Q: How can a small helical protein grip a surface where leucines and phenylalanines lie among lysines, arginines and exposed backbone?

A: In general, it has to cover the greasy patches while offering the polar groups suitable partners. Here the target is a nucleoside-diphosphate sugar epimerase/dehydratase from Aeromonas, possibly just one domain, and the binder has 63 residues. All structures and outcomes are computed, with effects judged by comparing predicted interfaces rather than by experiment.

Q: These are the starting sequences.

Target: MTHYNLFESAPCCIHLFSFLEFLREQKKIDFMPHSRLDTKGLGRKMLIFGAGEAGKKVHDILKNKYIIMAFVDNDATKHDDILNGLPIISPRTIANIDFDVIYIASQYRKEIYCQLIDDIGIEPKKLIF

Binder: MNQKEMLTEQLRRDGHSEEETRYIMDNLRPVMEMHMANMAASGGLSDEIARSMSAEFEEVLSQ

Predicted structure:
């Protein structure tokens, strides 16, 4: 079977090609039974899971659309630190926070997704990327 | 056909529903930003890639 990609042979559109791949893959993640696109996104309160370089970049990209309240990280040595002007908090305190969504900013998405569902009890529909 | 029209057609060819295609195209900037965030989350968004990506996306968004 042949896939036709209207942008595949256009050198000026390499990032549109990767954008289209991203959109196709939003529906293929085995451990995530709902769409990852946050169609409600504007002005929602977000926690970013991952207080590393990836989390910092995600904050810079998404801060124009979301109210980002804090970073969450499993590394207890980070829990008293400030990153991009925001606190880094323990996953154990998430239940006490009034948030709308958690963005998983880590290559360990499956493990963190399962942790949030199984150990913390977060509703799956609140988990996005 | 401009780049937005080509993108709309490609979304349909990729199997997105009409409702999903309309949502993506009506909210193109924030959806493109979610792709950039996804790349950043997986460690694939260097400063060079981010600049190149933003430039290409802004050209599409201006059409």
């Amino acid at each position: 079977m042949t896939h036709y990609n209207l942008f595949e042979s256009a050198p000026c559109c390499i990032h549109l090609f990767s954008f289209l791949e991203f959109l196709r893959e939003q529906k293929k993640i085995d451990f995530m039974p709902h769409s990852r696109l946050d169609t409600k996104g504007l002005g929602r309160k977000m926690l970013i899971f991952g207080a590393g370089e990836a989390g910092k970049k995600v904050h810079d990209i998404l801060k124009n659309k979301y109210i980002i309240m804090a970073f969450v990280d499993n590394d207890a040595t980070k829990h008293d630190d400030i990153l991009n002007g925001l606190p880094i908090i323990s996953p154990r305190t998430i239940a006490n926070i009034d948030f709308d969504v958690i963005y998983i900013a880590s290559q360990y998405r499956k493990e963190i997704y399962c942790q949030l569902i199984d150990d913390i009890g977060i509703e799956p529909k609140k988990l996005i990327f | 056909m401009n780049q937005k029209e080509m993108l709309t057609e490609q979304l349909r060819r990729d199997g997105h529903s009409e409702e999903e295609t309309r949502y993506i195209m009506d909210n193109l900037r924030p959806v493109m930003e979610m792709h950039m965030a996804n790349m950043a989350a997986s460690g694939g968004l260097s400063d060079e890639i981010a600049r190149s990506m933003s430039a290409e996306f802004e050209e599409v968004l201006s059409q």

What do Q10M and A40G do to the binder?

A: The pair ranks far worse. Gln10 hydrogen-bonds to the backbone of target Tyr4 and Leu6, and Ala40 rests on target Lys57. Methionine cannot replace those amide bonds, and glycine tends to loosen a helix. Either could matter, but the variant has no reliable pose to inspect.

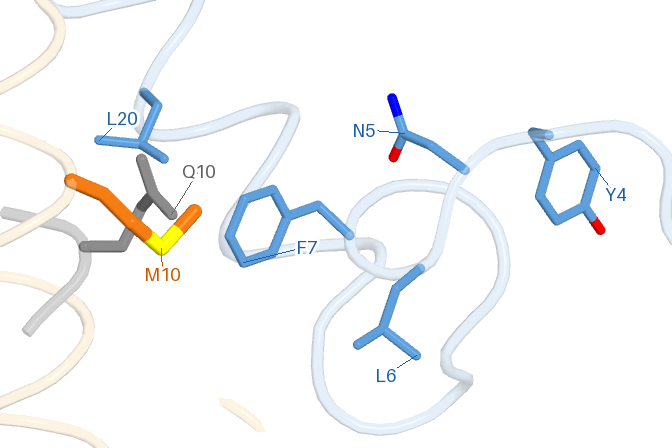
Q10M near target Tyr4, Asn5 and Leu6, with the old side chain gray, the new one orange and target residues blue. These views use one predicted model apiece and draw its polar contacts as dashes; the text follows the consensus of the predictions, so the two can differ.

Q: What about E33N?

A: It ranks about the same. Glutamate and asparagine both only graze target Ile61 and Leu62, which may explain the tolerance. Binder Glu56 also loses its bond to the backbone of target Ile14, at no evident cost.

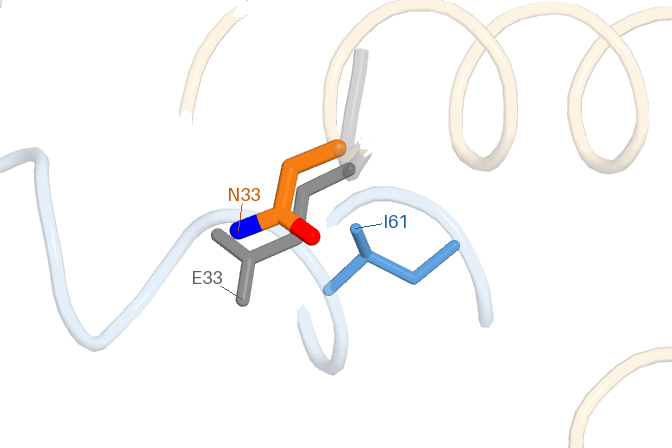
E33N beside target Ile61.

Q: And L28E with E56N?

A: Predicted binding is much weaker, with no dependable placement. Leu28 lies against target Phe19, an awkward spot for a charge. Glu56 bonds to the target backbone from Ile14 to Leu16, which the shorter asparagine may not reach.

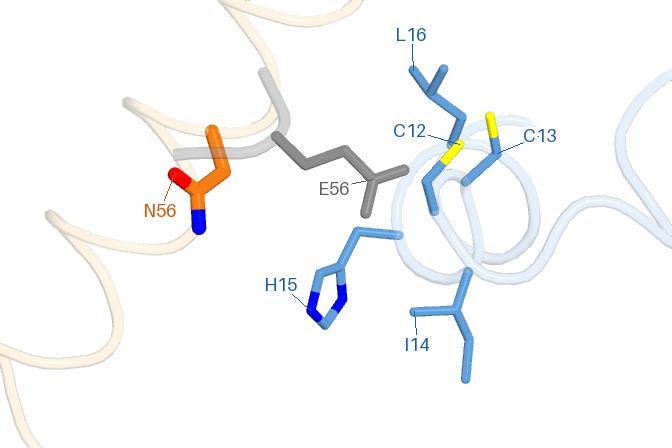
E56N overlaid on the earlier pose, near target Ile14, His15 and Leu16.

Q: How do Q10R and A37T fare?

A: They score below the starting design, and the pose is uncertain. Arginine may fit poorly where Gln10 bonds to the target backbone, or branched threonine may crowd Ala37's place against target Leu62 and Tyr103.

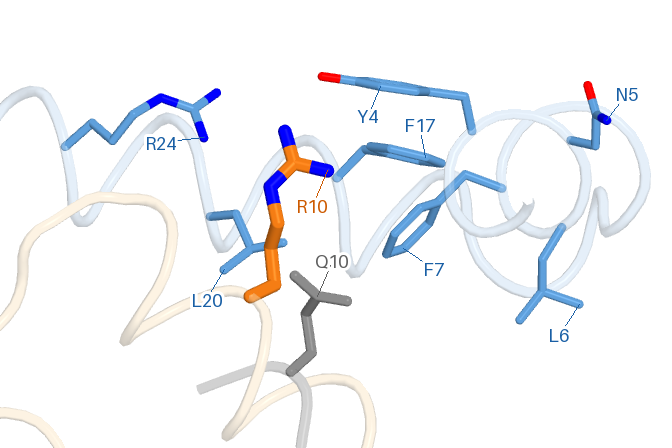
Q10R near target Tyr4, Leu6 and Leu20.

Q: What happens with L7A and A40L?

A: This variant ranks far worse and finds no convincing pose. Shortening Leu7 probably uncovers target Phe7 and Leu20, while enlarging Ala40 adds bulk against target Lys57. This round cannot separate the effects.

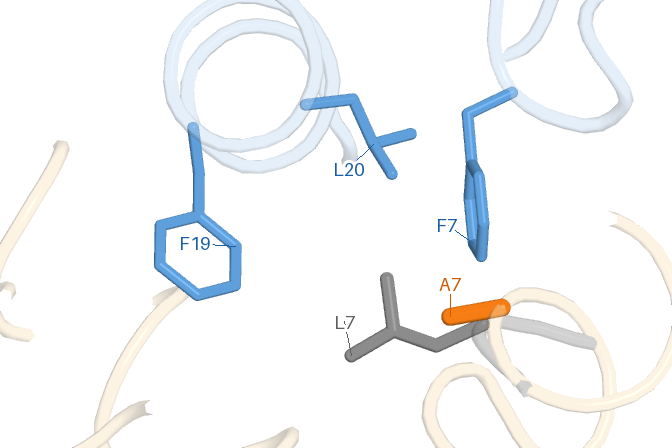
L7A overlaid on the earlier pose, near target Phe7, Phe19 and Leu20.

Q: What does V60P do?

A: It is expected to reduce affinity sharply. Val60 sits in the third helix, touching target Leu16. Proline lacks the backbone hydrogen a helix needs, so distortion is a likely cause, though no trustworthy pose confirms it.

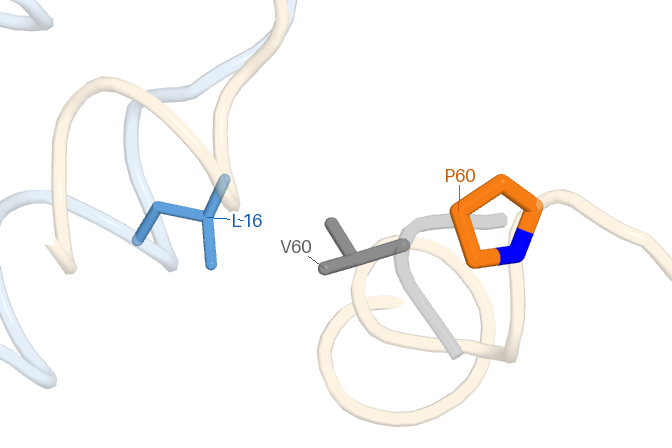
V60P overlaid on the earlier pose, beside target Leu16.

Q: And D14K together with E56N?

A: They score far below the starting design, with the placement unresolved. Asp14 forms a salt bridge with target Arg24, so lysine would bring like charges together. Glu56's backbone bonds are also at risk again.

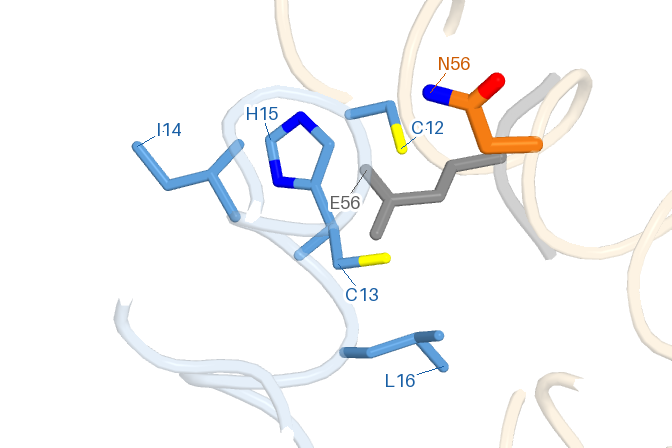
E56N overlaid on the earlier pose, near target Cys13, His15 and Leu16.

Q: What does A40L do alone?

A: It ranks worse. The pose is unreliable, but the result suggests that Ala40's spot against target Lys57 has too little room for leucine.

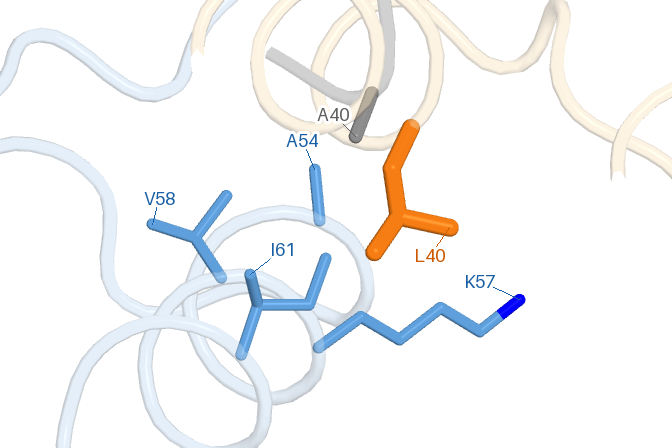
A40L among target Ala54, Lys57, Val58 and Ile61.

Q: How about Y23S with N38S?

A: Predicted binding is essentially unchanged. Tyr23 only brushes target Thr39, whereas Ser23 bonds to the backbone of target His34. Ser38 keeps Asn38's contacts with target Phe22 and Tyr103 but loses its bonds to Arg109. Gains and losses may cancel.

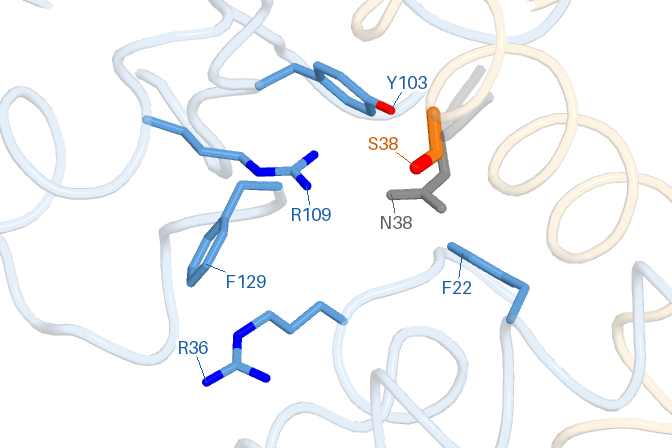
N38S near target Phe22, Tyr103 and Arg109.

Q: What follows from E20R?

A: The design ranks far worse, with no credible pose. Glu20 forms a salt bridge with target Lys27, and arginine presumably turns that attraction into repulsion.

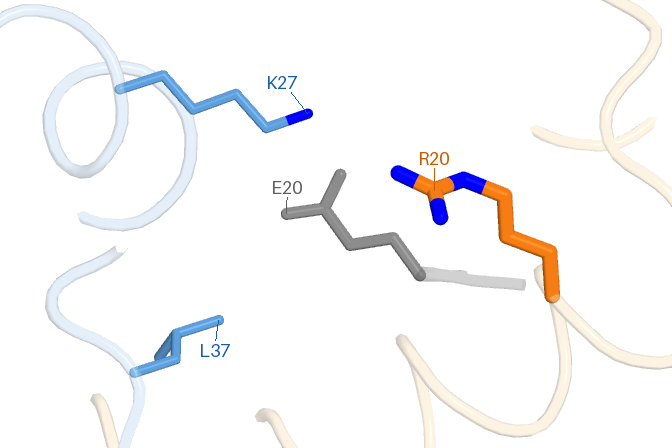
E20R overlaid on the earlier pose, near target Lys27 and Leu37.

Q: And Q10K with P30D?

A: This pair ranks better and becomes the best design so far. Pro30 has no steady partner, but Asp30 makes a salt bridge with target Lys65, and removing proline may also steady the second helix. Lys10 still touches target Leu20 but gives up glutamine's backbone bonds. The contacts point to Asp30, although neither mutation is isolated.

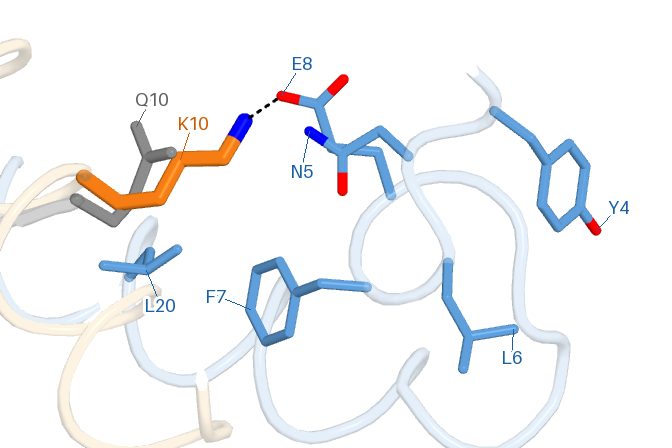
Q10K near target Tyr4, Leu6 and Leu20.

Q: On that new design, what do Y23Q and H35S do?

A: Predicted binding is far weaker, and the pose is uncertain. Tyr23 now bonds to the backbone of target Leu37 and Thr39, while His35 bonds to target Ser18 and nestles against Phe19 and Phe22. Losing either ring could leave a gap.

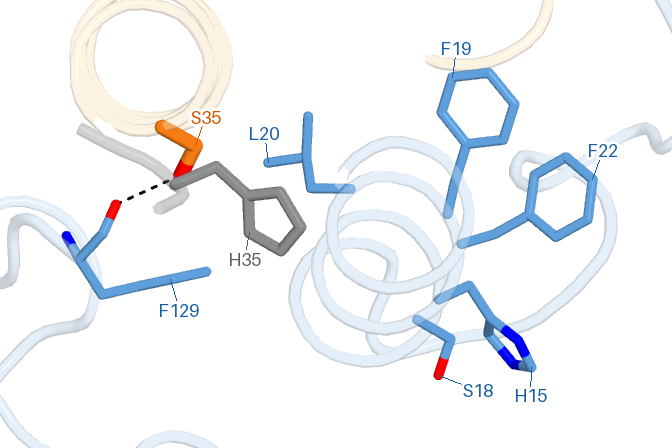
H35S near target Ser18, Phe19 and Phe22.

Q: What about A41V?

A: It is expected to enhance affinity greatly, and it is carried forward. Ala41 touches only target Ala105, while valine also reaches Ser106 and Arg109. Its extra methyl groups seem to fill spare room by this loop. The gain comes even though binder Glu33 trades a salt bridge with target Lys65 for contact with Ile61.

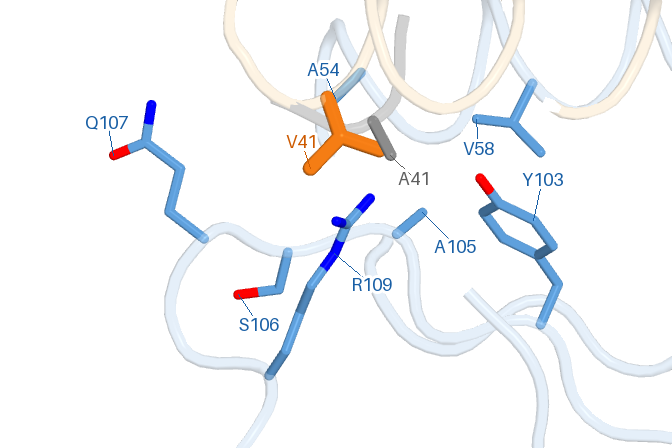
A41V near target Ala105, Ser106 and Arg109.

Q: How do L7W and E56Q compare?

A: They score far below the best design so far. Position 7 shifts from target Phe19 and Leu20 to Leu16 and Phe19. Gln56 bonds to the backbone of target Pro11, Cys12 and His15 but loses the bond to Leu16. Meanwhile binder Phe57 loses its hold on target His15, Leu16 and Phe19. Bulky tryptophan may displace it, though the lost charge could also contribute.

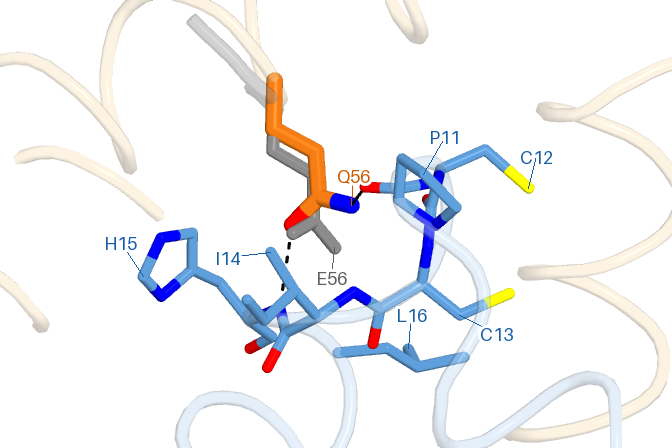
E56Q near target Pro11, Cys12, His15 and Leu16.

Q: And M34V with F57L?

A: The variant ranks far worse and has no settled placement. Met34 reaches target Tyr66, Tyr103 and Ile128, and Phe57 covers target His15, Leu16 and Phe19. Both replacements are hydrophobic but smaller, and may leave these surfaces poorly filled.

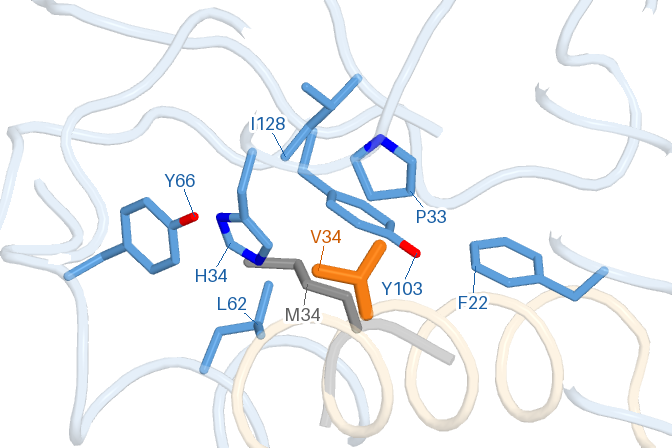
M34V near target Tyr66, Tyr103 and Ile128.

Q: What if E33V accompanies M34W?

A: Predicted binding is much weaker. Val33 only skims target Ile61, which Glu33 presses against. Trp34 leaves methionine's partners for target Phe22, Arg36 and Leu37, and binder Asn38 loses its bond to target Arg109. The rigid ring may not fit where a flexible chain does, but its effect is not isolated.

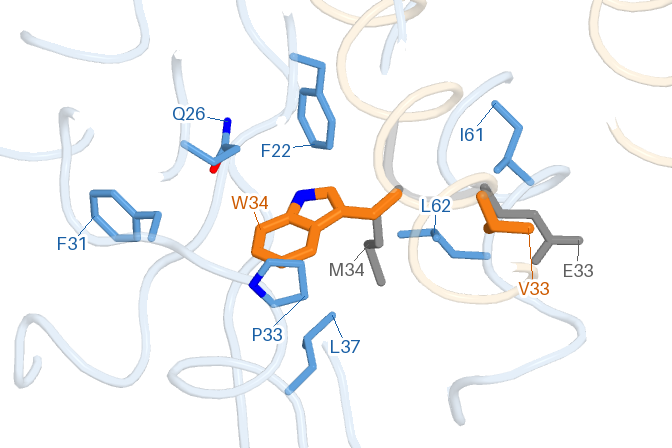
M34W and E33V near target Phe22, Leu37, Ile61 and Leu62.

Q: What do E9K and K10Q do?

A: They score above the best design so far, and both are kept. Position 9 has no steady target contact with either side chain. The restored Gln10 keeps target Leu20, regains Asn5 and bonds to the backbone of Leu6, against which binder Met6 now rests. Glutamine is the more visible explanation, but Lys9 may help indirectly.

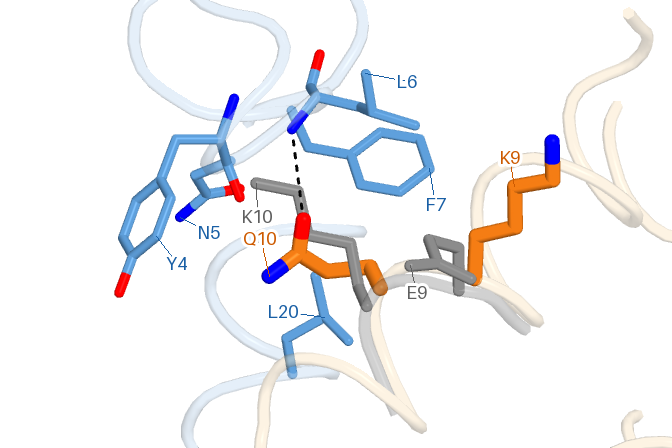
K10Q and E9K near target Asn5, Leu6 and Leu20.

Q: And M39V?

A: It ranks worse. Met39 only grazes target Ser18 and valine has no steady contact, so the contacts explain little. Valine's weaker preference for helices is one possibility.

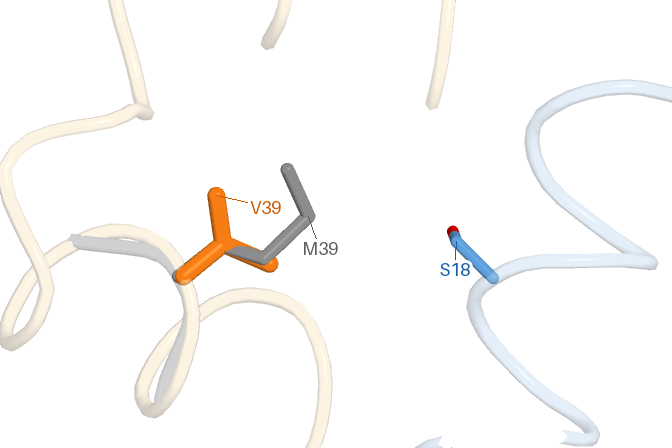
M39V beside target Ser18.

Q: Which design comes out best overall?

A: The one carrying E9K, P30D and A41V, with glutamine back at position 10. It ranks far better than the start, and its interface is predicted with confidence.

Its sequence is: MNQKEMLTKQLRRDGHSEEETRYIMDNLRDVMEMHMANMAVSGGLSDEIARSMSAEFEEVLSQ

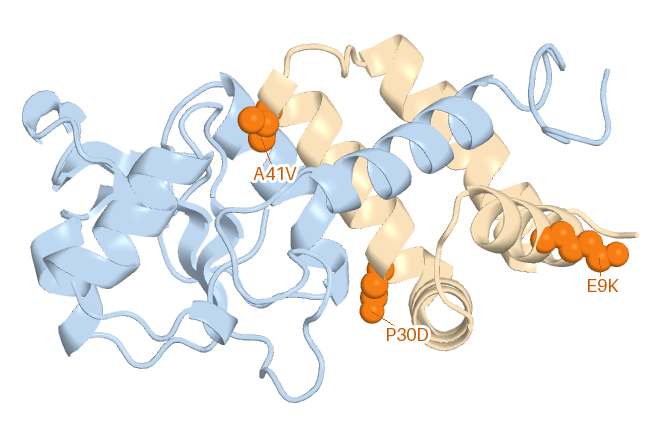
The final complex, with the target pale blue, the binder pale orange and side chains that differ from the start as orange spheres.

Q: What does this target want from a binder?

A: The predictions favor well-fitted hydrophobic cover: binder Leu7, Leu28 and Phe57 over target Phe7, Leu16, Phe19 and Leu20, and a flexible Met34 by target Tyr103 and Ile128. Size matters locally, with valine preferred at position 41 beside the target's Ala105 loop, and alanine at 40 against target Lys57.

Among polar residues, they favor binder Gln10 and Glu56 bonding to exposed target backbone, His35 bonding to target Ser18, and acids at 14 and 30 facing target Arg24 and Lys65. Much of this rests on paired mutations, so individual contributions are uncertain. Single mutations give the clearest predicted warnings: avoid arginine at position 20 near target Lys27, leucine's bulk at 40, valine at 39 and proline at 60 in the third helix.